# Sequential edits to a nanobody against an AMP-binding enzyme C-terminal domain

The target is the AMP-binding enzyme C-terminal domain-containing protein from a Peptococcaceae bacterium; the chain shown may be one domain of it.

Target sequence: MMQKKTPERALFNYRELEDYLLTYPSVADVAVLPDLAVGEEVIAYVVPVPGVFDPERLKAFFMKKLKSRNITGFIEYRDSLPRSNTGKLYIRRLLKAVVEEK

The binder is a nanobody (VHH) of 126 residues.

Starting design: QVQLVESGGGLVQAGGSLRLSCAVSGRTDNIINSGWFRQAPGKEREFVATIDWSGIDPLYADSVKGRFTISRDTAKNMVFLQMNSLKIEDTALYYCAVLDGYDDEETDGRYYRYYWGQGTQVTVSS

Structures and binding changes alike were computed, never measured. Numbering is sequential along each chain and follows no antibody scheme.

The target site combines helical residues (Y14, R15, D19, I91, R92, L95, K96, V99 and E100), two strand residues (L33 and P34) and nearby loops, including F12, N13 and L36 to V38. It is therefore part greasy and part charged, with basic R15, R92 and K96 close to acidic D19 and E100. In the starting model, binder CDR3 covered the region from L11 to R15 and the L33 to L36 stretch, CDR2 faced R92 and K96, and CDR1 reached I91. Framework residues F37 and F47 touched L36 and V99.

Each mutant below was built on the running best, which at first was the starting design.

## 1. Y112Q

The edit replaced a CDR3 tyrosine with glutamine, and the mutant scored below the running best in the prediction. Y112 had rested on target residues Y14, L33, P34 and I91, a mostly apolar pocket. Q112 could not be placed reliably there. A likely reason is that glutamine is polar and lacks the aromatic ring that filled this surface.

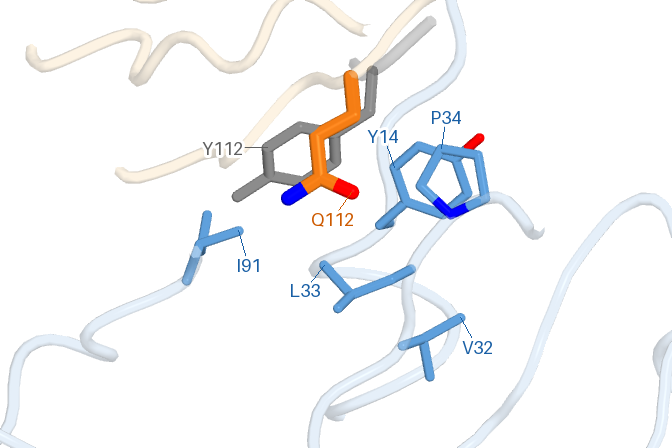
Close-up of Y112Q near target residues Y14, L33, P34 and I91, with the old side chain in gray, the new one in orange and the target in blue. Throughout, dashed lines are the polar contacts of just the one model drawn; the text counts only contacts that most of the models share.

## 2. I32M

In CDR1, isoleucine became methionine. Predicted affinity was essentially unchanged, so the edit was not kept. I32 had made a hydrophobic contact with the target's I91, whereas M32 only grazed it. Both side chains are apolar and similar in size, which may be why the swap made so little difference.

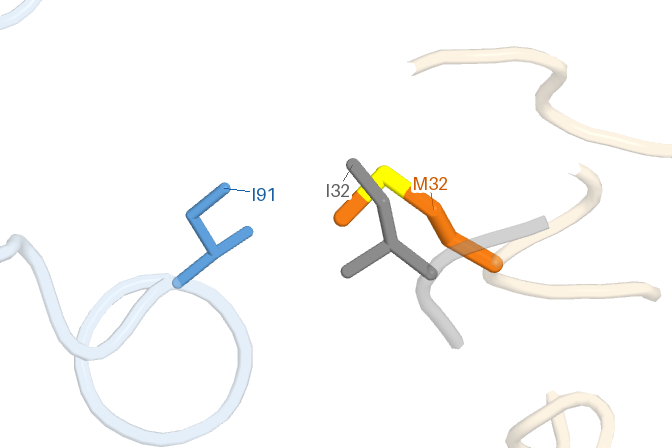
Close-up of I32M beside target residue I91.

## 3. G109I/Y112K

Two CDR3 edits were made together, and the mutant came out behind the running best in the prediction. G109 had only brushed the target's N13, while Y112 again covered Y14, L33, P34 and I91. Neither I109 nor K112 settled into a dependable position. Lysine's charge probably suits that apolar pocket poorly, but the pair was tested together, so the share owed to G109I is unknown.

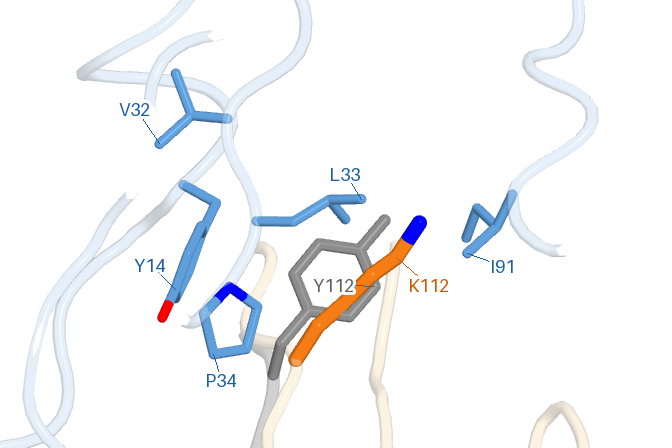
Close-up of Y112K, laid onto the earlier design's pose, near target residues Y14, L33, P34 and I91.

## 4. Y111D

Aspartate took the place of a CDR3 tyrosine, and predicted affinity decreased. Y111 had lain across target residues L11, F12 and N13; D111 had no trustworthy placement in the model. The loss plausibly reflects a small, charged side chain standing in for a broad aromatic one beside apolar L11 and F12.

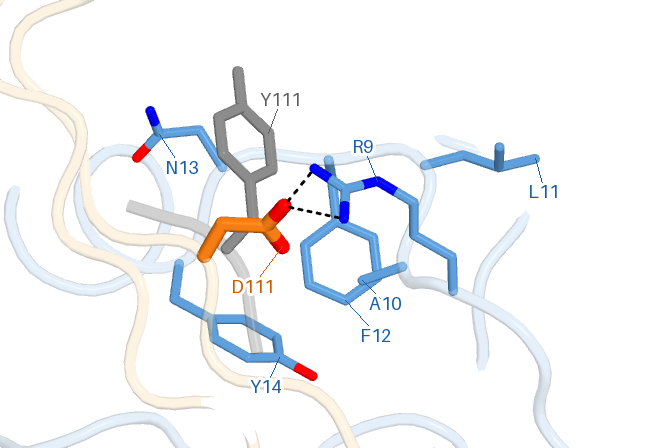
Close-up of Y111D near target residues L11, F12 and N13.

## 5. T50I

This edit, in CDR2, exchanged threonine for isoleucine. The mutant scored level with the running best in the prediction and was set aside. T50 had made only slight contact with the target's R92; I50 made equally slight contact with L95 after the modelled pose shifted. One weak contact had replaced another, which fits the flat result.

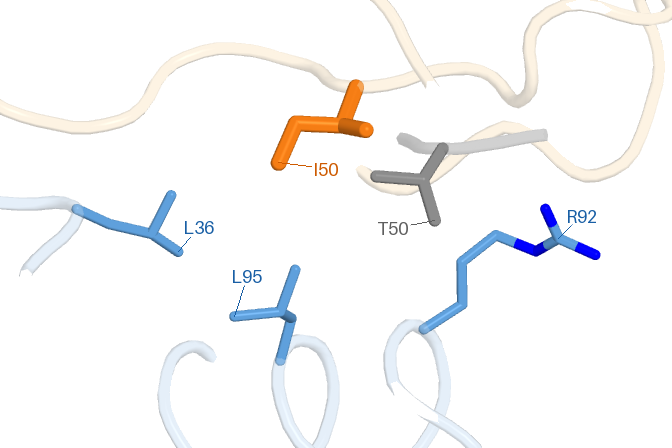
Close-up of T50I near target residues R92 and L95.

## 6. D57P/G109Y/Y111F

One CDR2 edit was combined with two in CDR3, and the mutant scored below the running best in the prediction. D57 had made a salt bridge with the target's R92, and its backbone had hydrogen-bonded to the same residue. G109 had just touched N13, and Y111 had covered L11, F12 and N13. None of the three replacements was confidently positioned. Proline cannot carry the charge that paired with R92, which may have contributed, but the three effects cannot be separated.

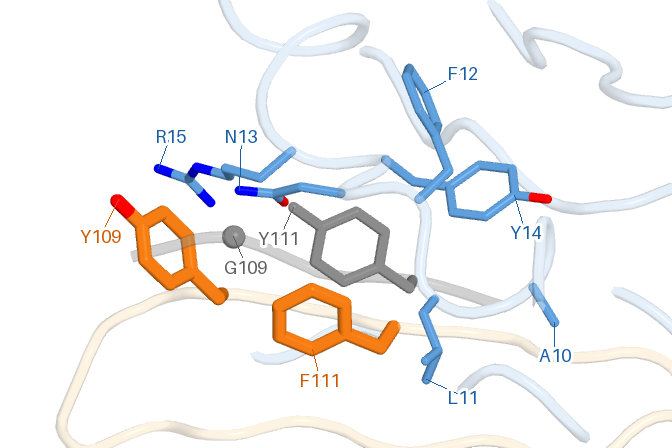
Close-up of Y111F and G109Y near target residues L11, F12, N13 and R15.

## 7. Y114K

Here a tyrosine near the end of CDR3 was changed to lysine, and the mutant fell behind the running best in the prediction. Y114 had sat against the target's P34 and L36. K114 found no well-defined place. Both target residues are apolar, so a charged chain without an aromatic ring was probably a poor substitute.

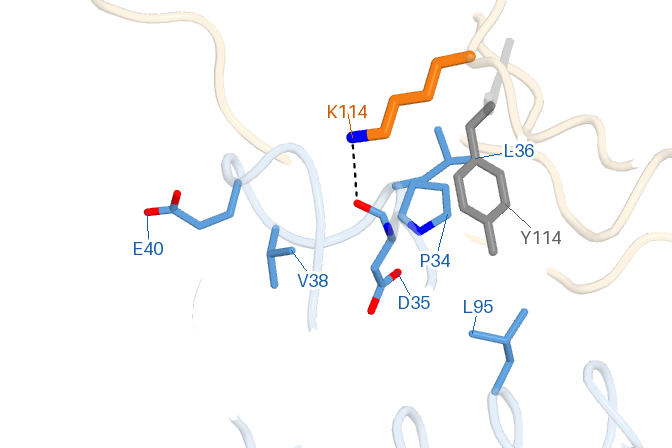
Close-up of Y114K near target residues P34 and L36.

## 8. R110L/Y112F

Two neighbouring parts of CDR3 were edited at once. Predicted affinity increased, and both edits were carried forward in a new running best. The backbone of residue 110 kept its hydrogen bonds to target residues N13 and Y14, while the new leucine touched Y14 as well as R15. F112 held the same contacts as Y112, with Y14, L33, P34 and I91. In the shifted pose, T50 also gained a hydrogen bond to R92. Removing a positive charge next to R15 may have helped, though the pair leaves each edit's share open.

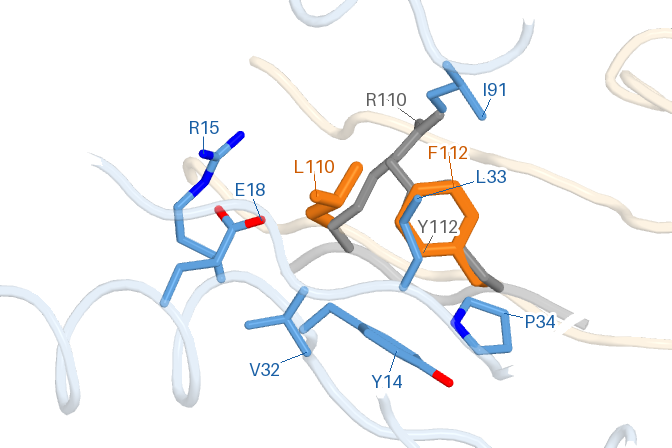
Close-up of Y112F and R110L near target residues Y14, R15, L33, P34 and I91.

## 9. I32Y

Tyrosine replaced the CDR1 isoleucine in the updated design, and this mutant scored below the running best in the prediction. I32 now only skimmed the target's I91, so little contact was at stake. Y32 was not placed with confidence, and the contacts do not explain the drop.

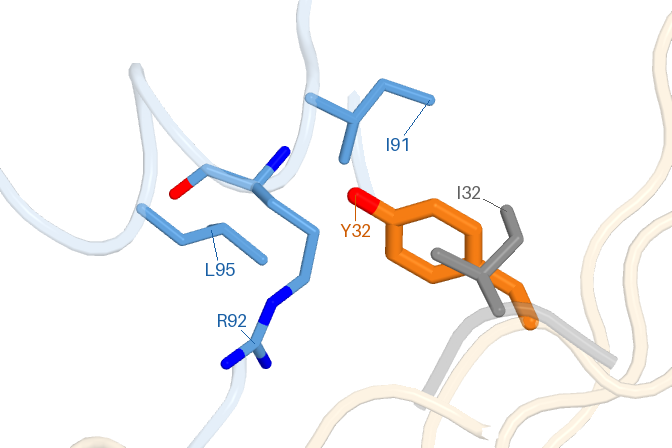
Close-up of I32Y near target residues I91, R92 and L95.

## 10. D103Y/Y115Q

Both edits were in CDR3, and predicted affinity decreased by a large margin. D103 had formed a salt bridge with the target's R15; Y115 had no stable contact with the target. Neither new side chain was reliably placed. The loss of a negative charge facing R15 is the likelier cause, but Y115Q was not tested alone.

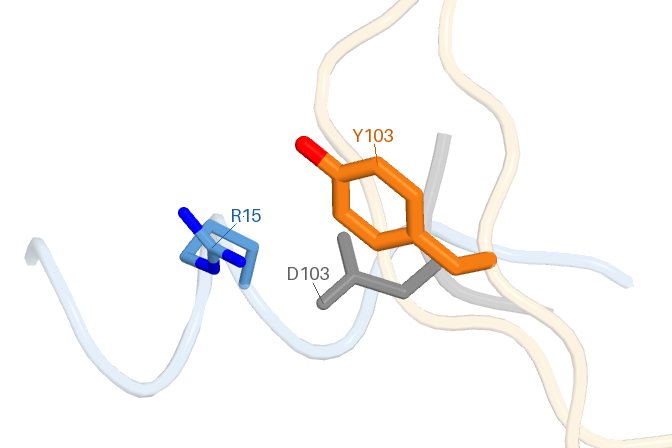
Close-up of D103Y beside target residue R15.

## 11. L59V/R113Q

This mutant joined a CDR2 edit to a CDR3 edit and came out even with the running best in the prediction, so neither was adopted. V59 kept the contacts of L59 with the target's K96 and V99 and added E100. Q113 still touched L11, as R113 had. The pose shifted, however, and hydrogen bonds to R92 from N33, T50 and the D57 backbone disappeared. The contacts do not show why those losses carried no net penalty.

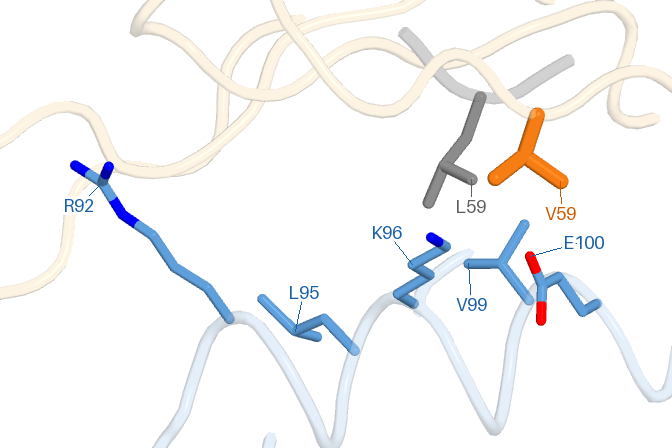
Close-up of L59V near target residues K96, V99 and E100.

## 12. T50A/L110A

Alanine was introduced in CDR2 and CDR3 together, and the mutant scored below the running best in the prediction. T50 lost its hydrogen bond to the target's R92. A110 preserved the backbone hydrogen bonds to N13 and Y14 and still touched R15, but no longer lay against Y14. A salt bridge from D57 to K96 vanished too. Alanine's smaller side chains probably cover less of the target, although the result cannot be assigned to either edit.

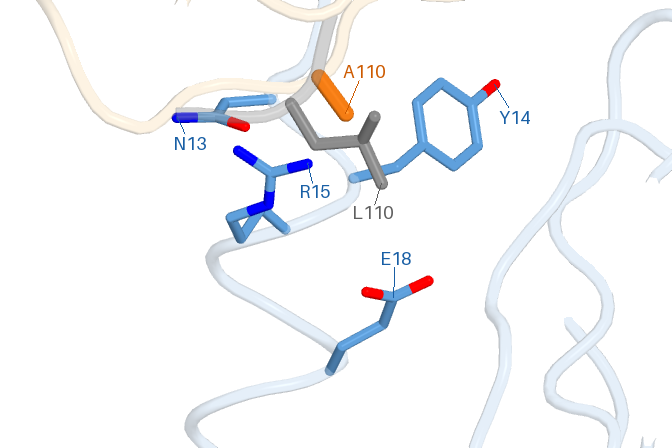
Close-up of L110A near target residues N13, Y14 and R15.

## 13. D52E/D57R

Two acidic CDR2 residues were edited, one to glutamate and the other to arginine. Predicted affinity decreased greatly. D52 had touched the target's R92, while D57 had formed salt bridges with R92 and K96. Neither replacement had a credible position. Arginine at 57 would put a positive charge near two others, a plausible source of repulsion, but D52E was present as well.

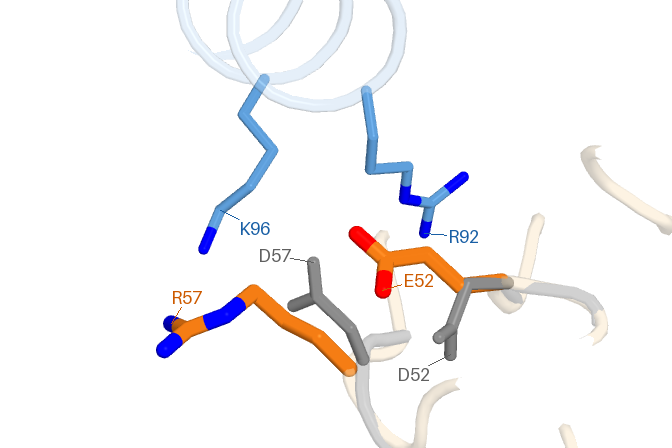
Close-up of D57R and D52E, laid onto the earlier design's pose, near target residues R92 and K96.

## 14. I32F/Y115N

A CDR1 edit accompanied one in CDR3, and the mutant came out behind the running best in the prediction. I32 had made only marginal contact with the target's I91, and Y115 had none that lasted. F32 and N115 were both left without a clear placement. With so little contact to lose, the model offers no firm explanation.

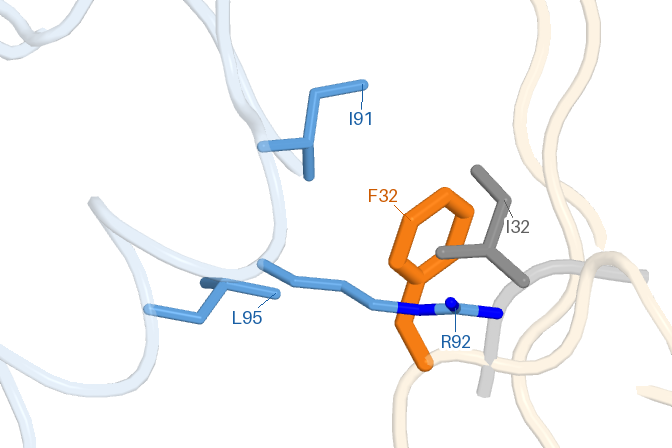
Close-up of I32F near target residues I91, R92 and L95.

## 15. D108R

This single CDR3 edit reversed a charge, from aspartate to arginine. The mutant scored above the running best in the prediction and took its place, so D108R was carried forward. D108 had paired with the target's R15. R108 remained next to R15 despite the like charges, but formed a salt bridge with acidic D19. F47 gained contact with L36, while N33 lost its hydrogen bond to R92 and D57 its salt bridge with K96. The new pairing with D19 may have outweighed those costs.

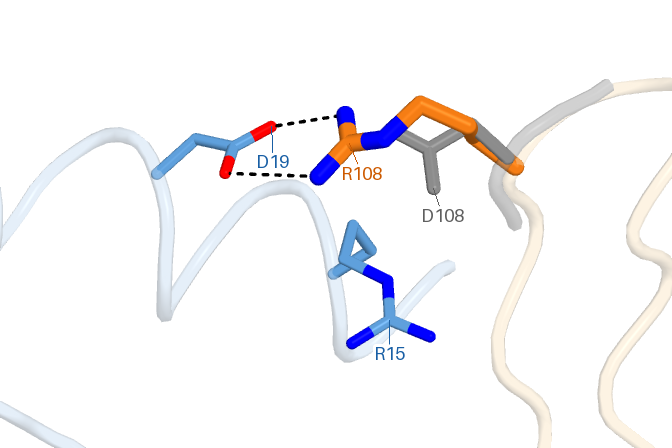
Close-up of D108R near target residues R15 and D19.

## 16. E105D/Y114W

Two further CDR3 edits were combined, and the mutant scored far below the running best in the prediction. E105 had no stable target contact, yet D105 formed a salt bridge with K88. Y114 had touched P34 and G39; W114 lay on P34 and L36. I32 and R113 also gained contacts, with I91 and L11, while F47 lost L36. On paper the exchange looks favourable, so the contacts do not account for the large drop.

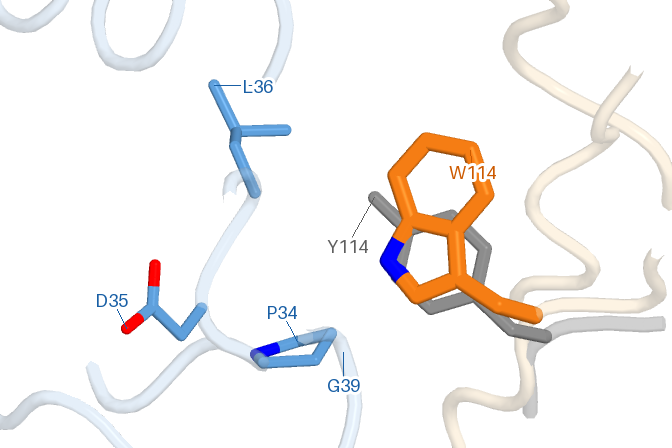
Close-up of Y114W near target residues P34, L36 and G39.

## 17. D103T/L110F

Both edits fell in CDR3, and predicted affinity again decreased by a wide margin. D103 had held a salt bridge with the target's R15. L110 had touched Y14 and R15 while its backbone hydrogen-bonded to N13 and Y14. Neither T103 nor F110 was modelled with certainty. Threonine cannot supply the charge that met R15, a probable factor, though the bulkier F110 may also have mattered.

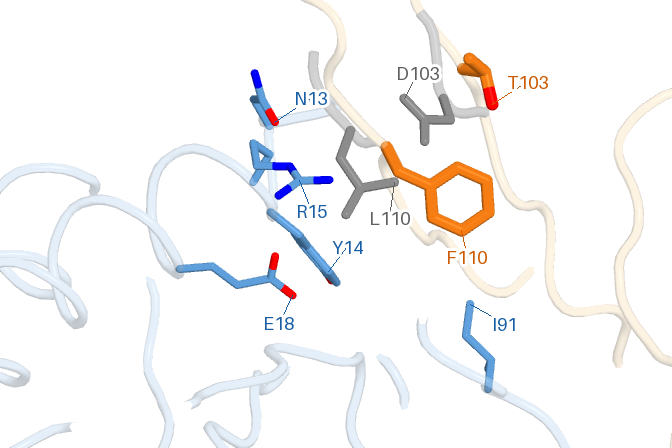
Close-up of L110F and D103T near target residues N13, Y14 and R15.

## 18. I32Y/D57Y/Y114W

Three aromatic residues were introduced, one in each CDR. The mutant came out ahead of the running best in the prediction, and all three edits were kept. Y32 lay on the target's I91, R92 and L95, where I32 had scarcely reached I91. Y57 gave up D57's salt bridge and backbone hydrogen bond to R92, but hydrogen-bonded to K96 and covered K96 and E100. W114 moved from P34 and G39 to L36 and V38. The pose shifted, costing F37 and F47 earlier contacts and bringing N33 to L36 and L59 to K102. Broader aromatic coverage may explain the gain, but no single edit can be credited.

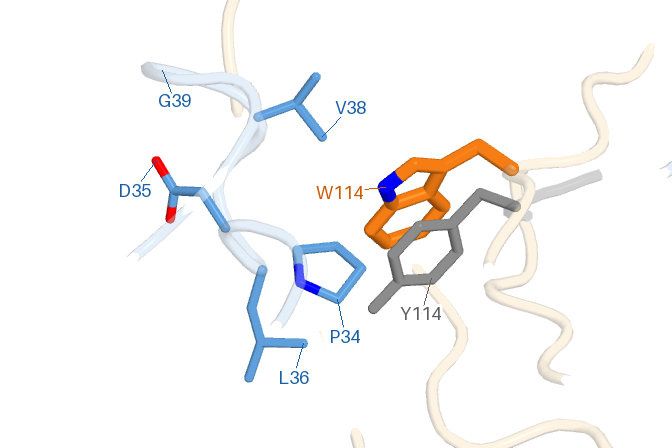
Close-up of Y114W near target residues P34, L36, V38 and G39.

## The final design

The last mutant was the overall best, and its predicted affinity was far above that of the starting design. It carried I32Y, D57Y, D108R, R110L, Y112F and Y114W.

Final design: QVQLVESGGGLVQAGGSLRLSCAVSGRTDNIYNSGWFRQAPGKEREFVATIDWSGIYPLYADSVKGRFTISRDTAKNMVFLQMNSLKIEDTALYYCAVLDGYDDEETRGLYFRWYWGQGTQVTVSS

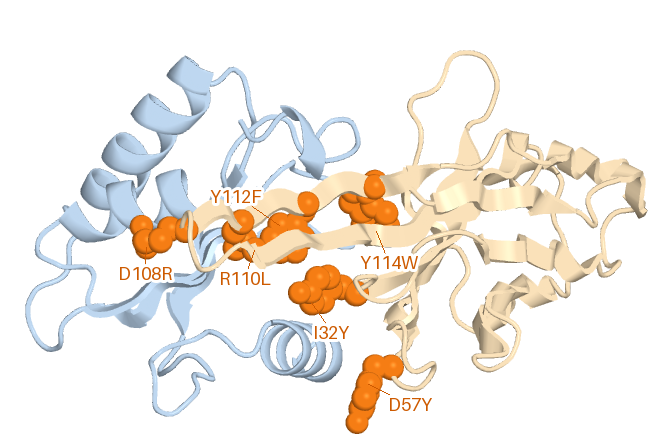
The whole final complex, with the target in pale blue, the binder in pale orange and the side chains that differ from the start as orange spheres.

## What this target wants from a binder

The predictions favored a CDR3 that carried most of the interface. At 112, an aromatic side chain suited the pocket formed by Y14, L33 and P34: phenylalanine appeared in an improved pair, whereas glutamine alone, and lysine in a pair, scored lower. At 111, tyrosine was best kept over F12 and N13, since aspartate was unfavorable; phenylalanine was tried only alongside other edits. At 110, leucine was the preferred choice, with alanine and phenylalanine both appearing in weaker combinations.

Charge needed to be matched locally. Acidic D103 faced R15, and both mutants that removed it fell sharply, though each contained a second edit. Arginine at 108 was favored on its own, probably because D19 lay within reach.

Aromatic residues at 32, 57 and 114 were favored together in the final background, over I91 to L95, K96 with E100, and L36 with V38. That lesson depends on context: I32Y alone had scored lower earlier, and Y114W had accompanied a large loss when paired with E105D. Lysine at 114 was unfavorable by itself, and arginine at 57, near R92 and K96, belonged to a pair that fell sharply.

The predictions therefore advise against polar or charged side chains over the apolar patches, against losing the acidic group opposite R15, and against judging a mutant by its contacts alone.